# Mutating a minibinder against ribosomal protein uL10

The target is large ribosomal subunit protein uL10.

Target sequence: MPITRARKAELIESYKEMIETSQAVVLARYTGISVQEMESLRRSLREAGARIVVAKKTLMKRALQETNRPIPEDAFDGPIGFVFLGEDIGAGAKALKDFVKEIGKERFALTGGILGDTILDEAGATALADLPTKDVMRAMLISAITAPMTSILGLISAPHRDLVGVLQARIDKEGGEGEAQAA

Starting binder: HGLSPEEIRERLIEIIDAELERQVRRMYARKMRAVGDDDEETRRKLRTAERIAIIVLKMMNRSLL

A model of the two together, with the target as the first chain:
Amino acid sequence: MPITRARKAELIESYKEMIETSQAVVLARYTGISVQEMESLRRSLREAGARIVVAKKTLMKRALQETNRPIPEDAFDGPIGFVFLGEDIGAGAKALKDFVKEIGKERFALTGGILGDTILDEAGATALADLPTKDVMRAMLISAITAPMTSILGLISAPHRDLVGVLQARIDKEGGEGEAQAA
Amino acid sequence: HGLSPEEIRERLIEIIDAELERQVRRMYARKMRAVGDDDEETRRKLRTAERIAIIVLKMMNRSLL
């Protein structure tokens, strides 16, 4: 029932790692969710590279403070689950949106979120589901690097070798890590 | 020489950020055209999603440099 001081410290460190390895955190209020419904949600989130954690609010707030993240105080009302979204933020958010639609907003509702240093309200957290997929976002980034090459070349006053090396390394890094198409 | 390496990096981030914003706005403009004029809730949600997508892509851009 009561958790020890040592166990609290273990949980806080675990939550800090989850915060630091996630791209976003979504907060959801839940009421009367069955074991089967929760397992279905966990499965959908896992497929999207996300996970849901039911944690004591004070421990999660401590972990957020210790990782220098903002705390969306308005979103902490009631029984709250914390959803950690991976690299494909949109896929995880879509899984949550689909679950809300199936279960009903009365029983499972997004209350807010954290995106980097930005606090999201309910509308912002819901809007994450409309983000492009990870692959599309990576493709957009690569395209945005290559598209303004004339502007970039006009900017150059540094040695030709240094600038070309920086741009090439960036293109190689993006293309190699998530290879789906040429850059 | 005109610019320091740090100044070049910031100028590159700015140029890429502008292109990312342009591409995102184009993508969401296409999505907006598929939504009826009378569906204000969906249109509002898409405008919010557009802003958030720009934030995420700019975060990705900055982390690469």

All structures and mutation effects described here come from computed predictions, not from measurements.

## The N-terminal loop and both helices

Should the binder with L3->Y and L20->Q be considered a gain-of-binding variant over the template, the best design so far?

Prediction: No, it loses a great deal of binding. In the binder's N-terminal loop, L3 only grazes target L155, whereas Y3 rests against it. On helix 1, Q20 keeps the leucine's contacts with target L141 and A144, but binder N61 loses L141. A polar amide probably suits this nonpolar patch poorly, though the two mutations cannot be judged separately. The starting binder remains the template.

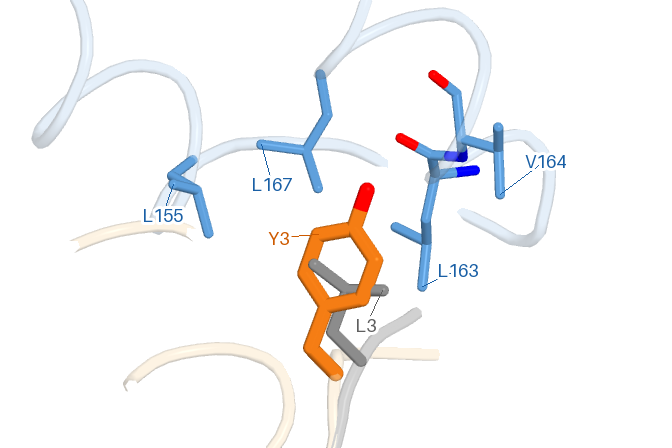
L3->Y with the old binder laid onto the new pose, showing the old side chain in gray, the new in orange, and target L155, L163, V164 and L167 in blue. These views use one predicted model apiece and draw its polar contacts as dashes; a bond that most other predictions lack is treated as absent in the text.

Does I52->T hurt or help the binder's predicted binding to the target?

Prediction: It hurts. I52, on binder helix 2, lies against target G124 and L128, while threonine reaches only L128. A shorter side chain bearing a hydroxyl likely covers this nonpolar surface less well.

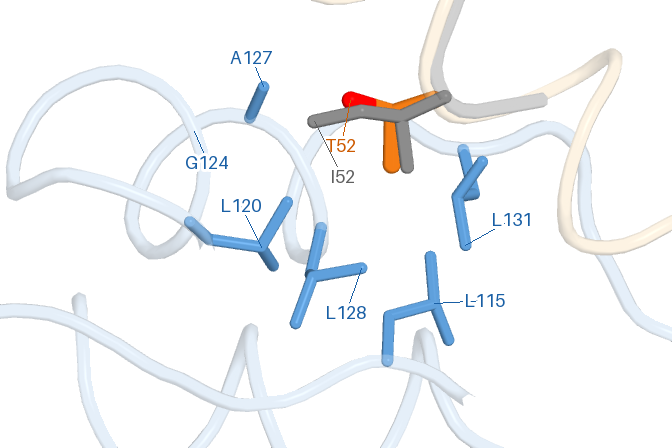
I52->T beside target G124, A127, L128 and L131.

Relative to the template, is the E19->Y variant modelled as a tighter or a looser binder?

Prediction: Looser. Glutamate and tyrosine at this helix 1 position both touch target A144 and A147, so the ring finds no new partner. Meanwhile binder Q23, a turn along the helix, loses its hydrogen bond to target S143, which may account for the decline.

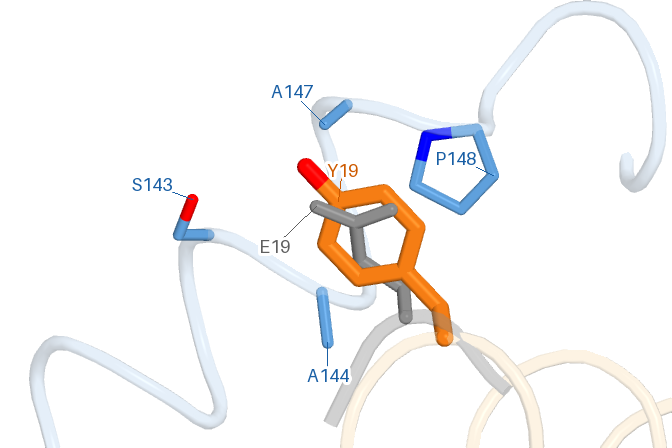
E19->Y with target S143, A144, A147 and P148.

Is the design with H1->Y and T48->F predicted to bind the target more strongly?

Prediction: No, it appears to bind more weakly. The binder's first residue trades a faint contact with target P159 for one with A158. On helix 2, T48 touches target A123 and A127, but F48 keeps only A123. Binder L12 gains target L163 and binder I52 gains target L131, without rescuing the design. The ring may fit poorly at position 48, although either mutation could be responsible.

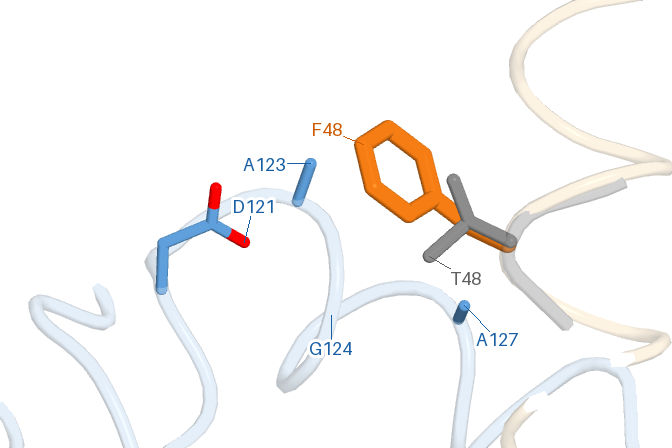
T48->F near target D121, A123, G124 and A127.

After V56->W, is the binder expected to attach to the target better than before?

Prediction: No, it attaches less well. V56, on helix 2, nestles among target I89, L115, L131 and M137. Tryptophan gives up L115, and binder M60 loses target M137, though binder I52 picks up target L131. The indole seems too bulky for a site that accommodates valine.

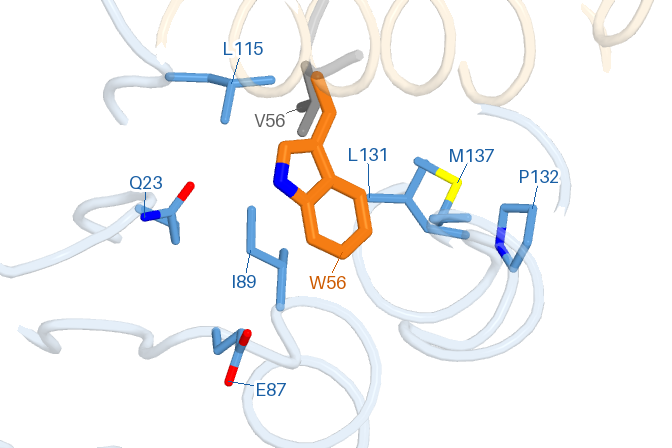
V56->W among target I89, L115, L131 and M137.

Should the design with E19->D and L57->P count as a predicted gain-of-binding variant?

Prediction: No, it loses binding by a wide margin. In the template, binder E19 meets target A144 and A147, and binder L57 meets target M137 and M140. The mutant cannot be placed reliably on the target, so its contacts are unknown. Proline lacks a backbone amide hydrogen and could disrupt helix 2, while aspartate is shorter than glutamate and less favorable in helix 1. Either or both may matter.

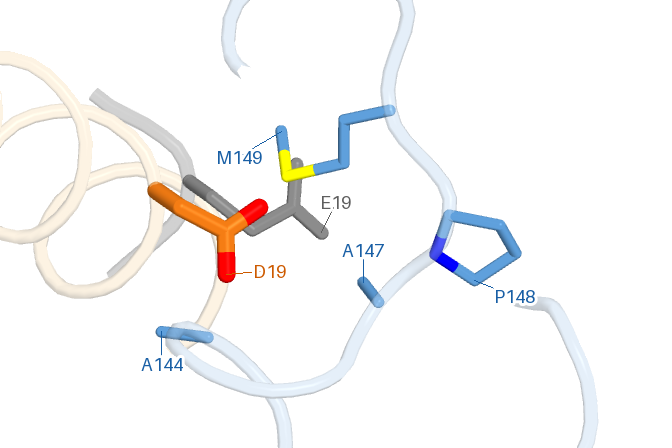
E19->D with target A144, A147, P148 and M149.

Do I52->V and M60->Y together hurt or help modelled binding?

Prediction: Neither, and the template stays. Both sit on binder helix 2. V52 keeps the isoleucine's contacts with target G124 and L128 and adds A127. M60 spans target M137, R138 and L141, whereas Y60 retains only L141. The mutations may each be harmless or may offset one another. Valine resembles threonine in size, which hints that polarity is the trouble with I52->T.

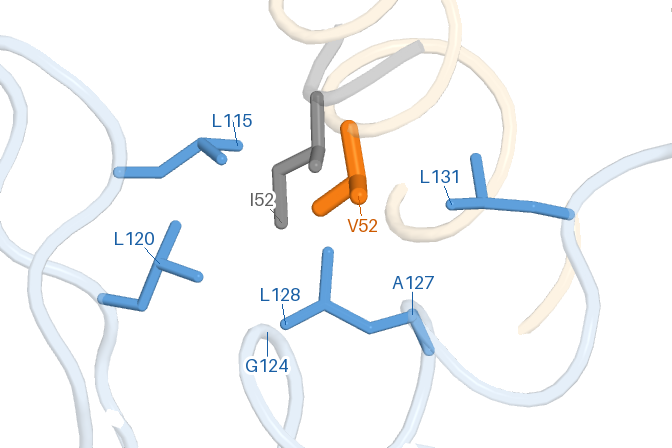
I52->V facing target G124, A127, L128 and L131.

## The contact face of helix 1

Compared with the template, is the design with I15->F and Q23->K computed to bind more tightly or more loosely?

Prediction: Neither; affinity about matches the template, which is kept. Binder I15 touches target P148 and S151, while F15 shifts to S151 and L155. Binder K23 preserves the glutamine's hydrogen bond to target S143 and also lies along S143 and A144. Lysine, another long hydrogen-bond donor, appears able to stand in for glutamine.

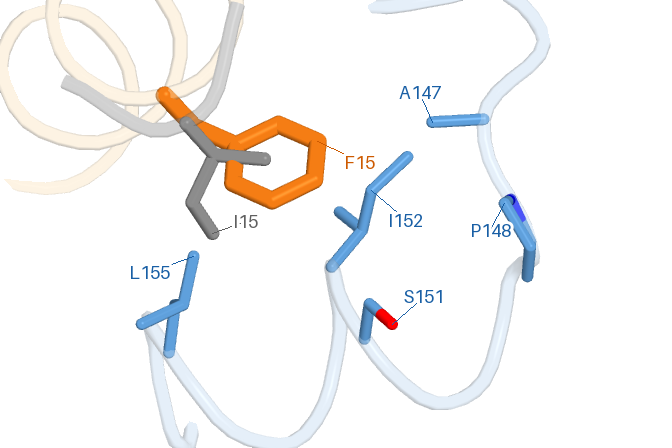
I15->F alongside target P148, S151, I152 and L155.

Is the I16->Y variant predicted to bind the target more strongly?

Prediction: No, it appears to bind more weakly. Like isoleucine, tyrosine at this helix 1 position contacts target A144 and I145. Elsewhere, binder L20 gains target M140 and binder N61 loses target L141. The large ring may alter how the helices settle on the target, but the contacts give no clear cause.

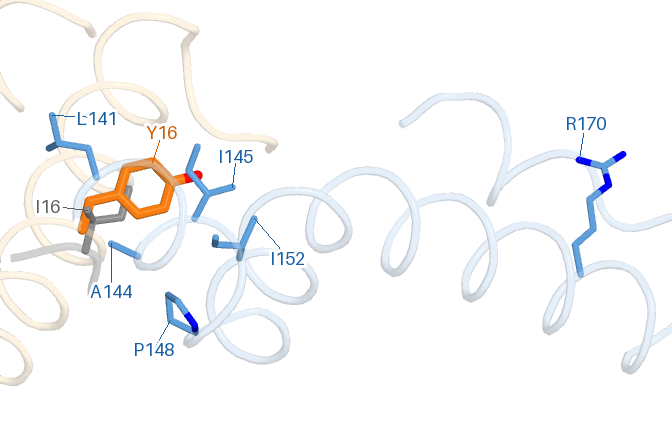
I16->Y near target L141, A144, I145 and P148.

With I16->L, does the modelled binder attach better than before?

Prediction: No, it attaches less well. Leucine keeps target I145 but lets go of A144. Binder L20 gains target M140, and target L141 gains binder L57 while losing binder N61. Leucine matches isoleucine in size and is similarly hydrophobic, so shape seems to matter: both leucine and tyrosine lack isoleucine's branch at the beta carbon, next to the backbone.

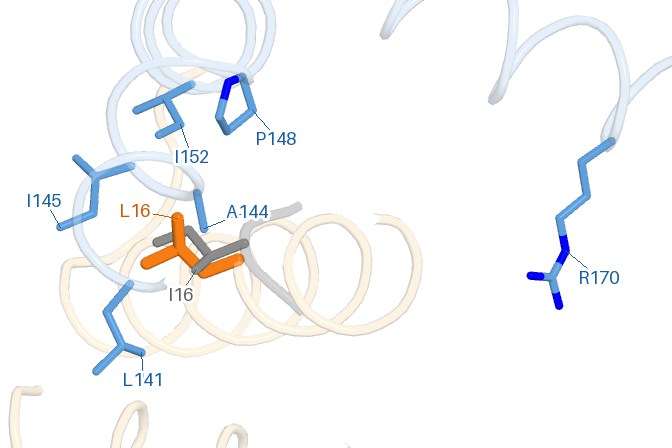
I16->L beside target A144, I145, P148 and I152.

Should L20->I be considered a gain-of-binding mutation in the model?

Prediction: Yes, it gains binding and is carried forward into the template. L20 presses against target L141 and A144, whereas I20 only brushes them. The new contacts arise elsewhere: binder Q23 settles against target S143, binder I52 against target L131, and binder L57 against target L141. Isoleucine may let both helices seat better while keeping the position nonpolar, as glutamine does not.

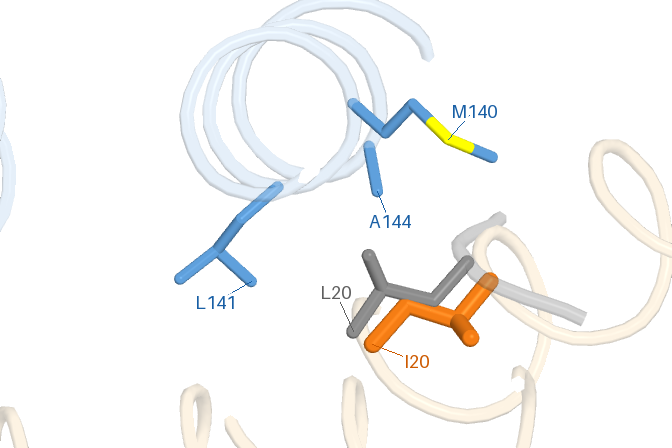
L20->I with target M140, L141 and A144.

## The interface rim and the helical core

Do G2->H and A49->V hurt or help predicted binding, relative to the template carrying I20?

Prediction: They help, and both join the template. Binder position 2, in the loop, has no lasting target contact as either residue. On helix 2, A49 scarcely reaches target A127, but V49 engages A127, D130 and L131. Binder I52 exchanges target L128 for L120, and binder V56 loses target L131. Valine plausibly fills space that alanine leaves open, though no design separates its effect from that of H2.

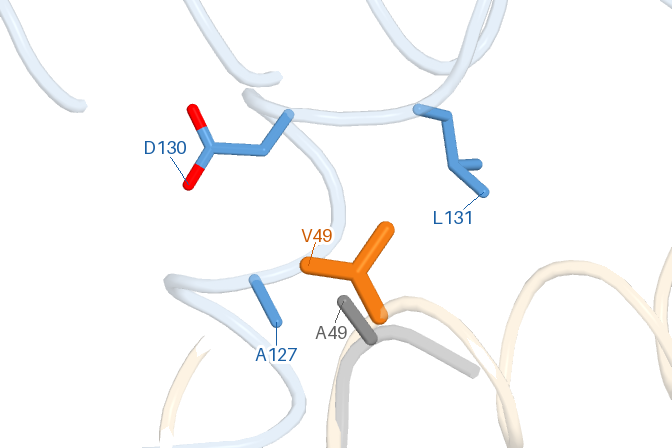
A49->V facing target A127, D130 and L131.

Relative to this template, is the S63->K variant expected to be a tighter or a looser binder?

Prediction: Neither; affinity is about the same, and S63 stays. This serine, near the end of binder helix 2, makes no consistent target contact. Lysine forms a hydrogen bond to the target's Q23, while binder I8 gains target L155 and binder I16 gains target I152. A peripheral hydrogen bond may yield little because it competes with water and restrains a flexible side chain.

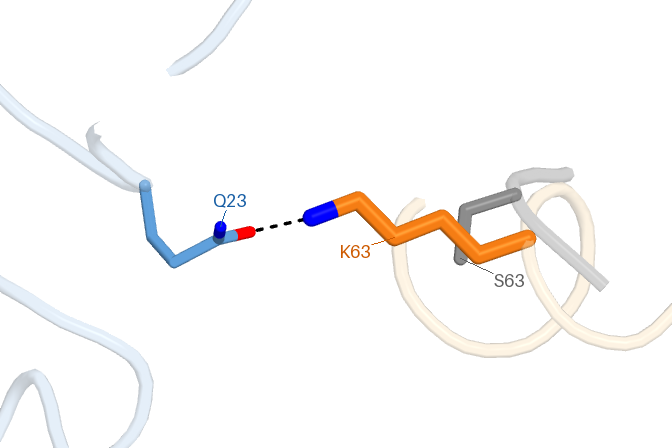
S63->K with the target's Q23.

Is the design with L12->I and A53->L predicted to bind more strongly?

Prediction: No, it appears comparable, and neither mutation is kept. On helix 1, L12 touches target I152 and L155, but I12 holds only I152. On helix 2, A53 skims target L131 and M137, whereas L53 sits against both and adds P132 and M140. Binder I16 gains target I152, and binder Q23 hydrogen-bonds to the backbone of target S143. However, binder V49 loses target L131 and binder L57 loses target L141, so gains and losses may cancel.

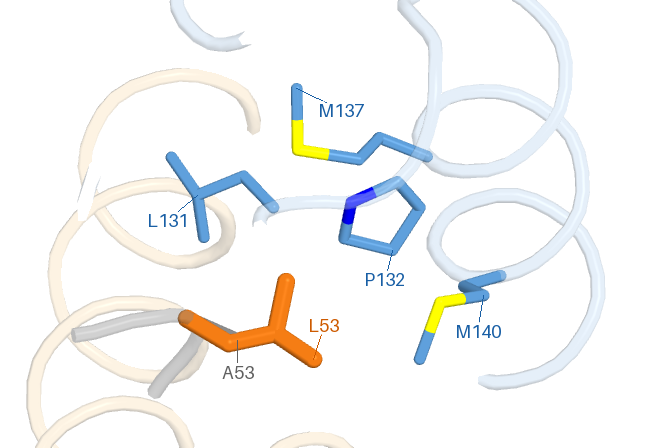
A53->L among target L131, P132, M137 and M140.

After I16->Q and Q23->H, is the binder expected to attach better than the template does?

Prediction: No, it attaches far less well. On helix 1, Q16 keeps target I145 but swaps A144 for P148, bringing an amide onto a nonpolar surface. Binder H23 touches target M140 and forfeits the glutamine's hydrogen bond and contact with S143. Binder I52 also loses target L120. Both mutations look costly, but their shares are unknown.

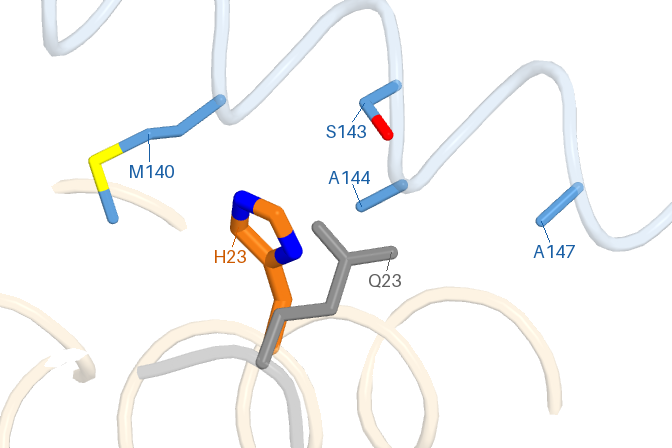
Q23->H in the binder, near target M140, S143, A144 and A147.

## The interface as a whole

The best design carries G2->H, L20->I and A49->V. It is predicted to bind far better than the starting binder, and its interface is modelled with confidence.

Final sequence: HHLSPEEIRERLIEIIDAEIERQVRRMYARKMRAVGDDDEETRRKLRTVERIAIIVLKMMNRSLL

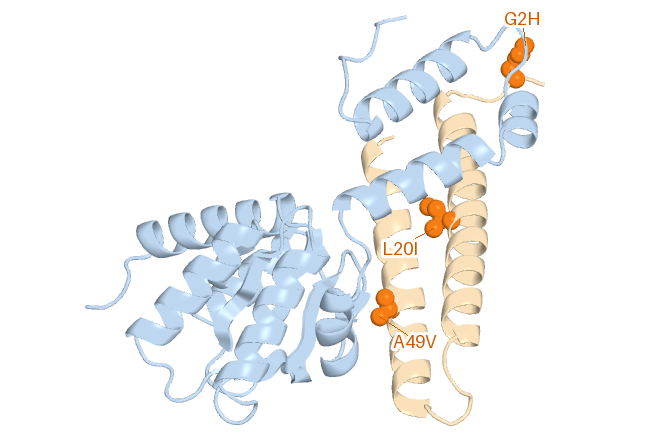
The whole final complex, with the target in pale blue, the binder in pale orange, and the side chains changed by G2->H, L20->I and A49->V as orange spheres.

The predictions favor two largely nonpolar helical faces. On binder helix 1, R11, L12, I15, I16 and E19 follow the target from A144 to L155, while V24 and M27 cover target M140. Isoleucine is preferred over leucine at binder positions 16 and 20. Position 23 appears to suit a long hydrogen-bond donor for target S143, such as glutamine or lysine.

On binder helix 2, T48, V49, I52, I55, V56 and M59 cover the patch around target I89, L115, A127 and L131, and binder L57 and M60 meet target M137 and L141. Compact, beta-branched hydrophobic residues are favored at binder positions 52 and 56, and probably 49.

The predictions argue against tyrosine at binder positions 16 and 19, tryptophan at 56 and threonine at 52. With less certainty, because these come in paired mutations, they also disfavor glutamine at 16 or 20, histidine at 23, phenylalanine at 48 and proline within helix 2. In these models, the target rewards a well-fitting side chain more than a larger one.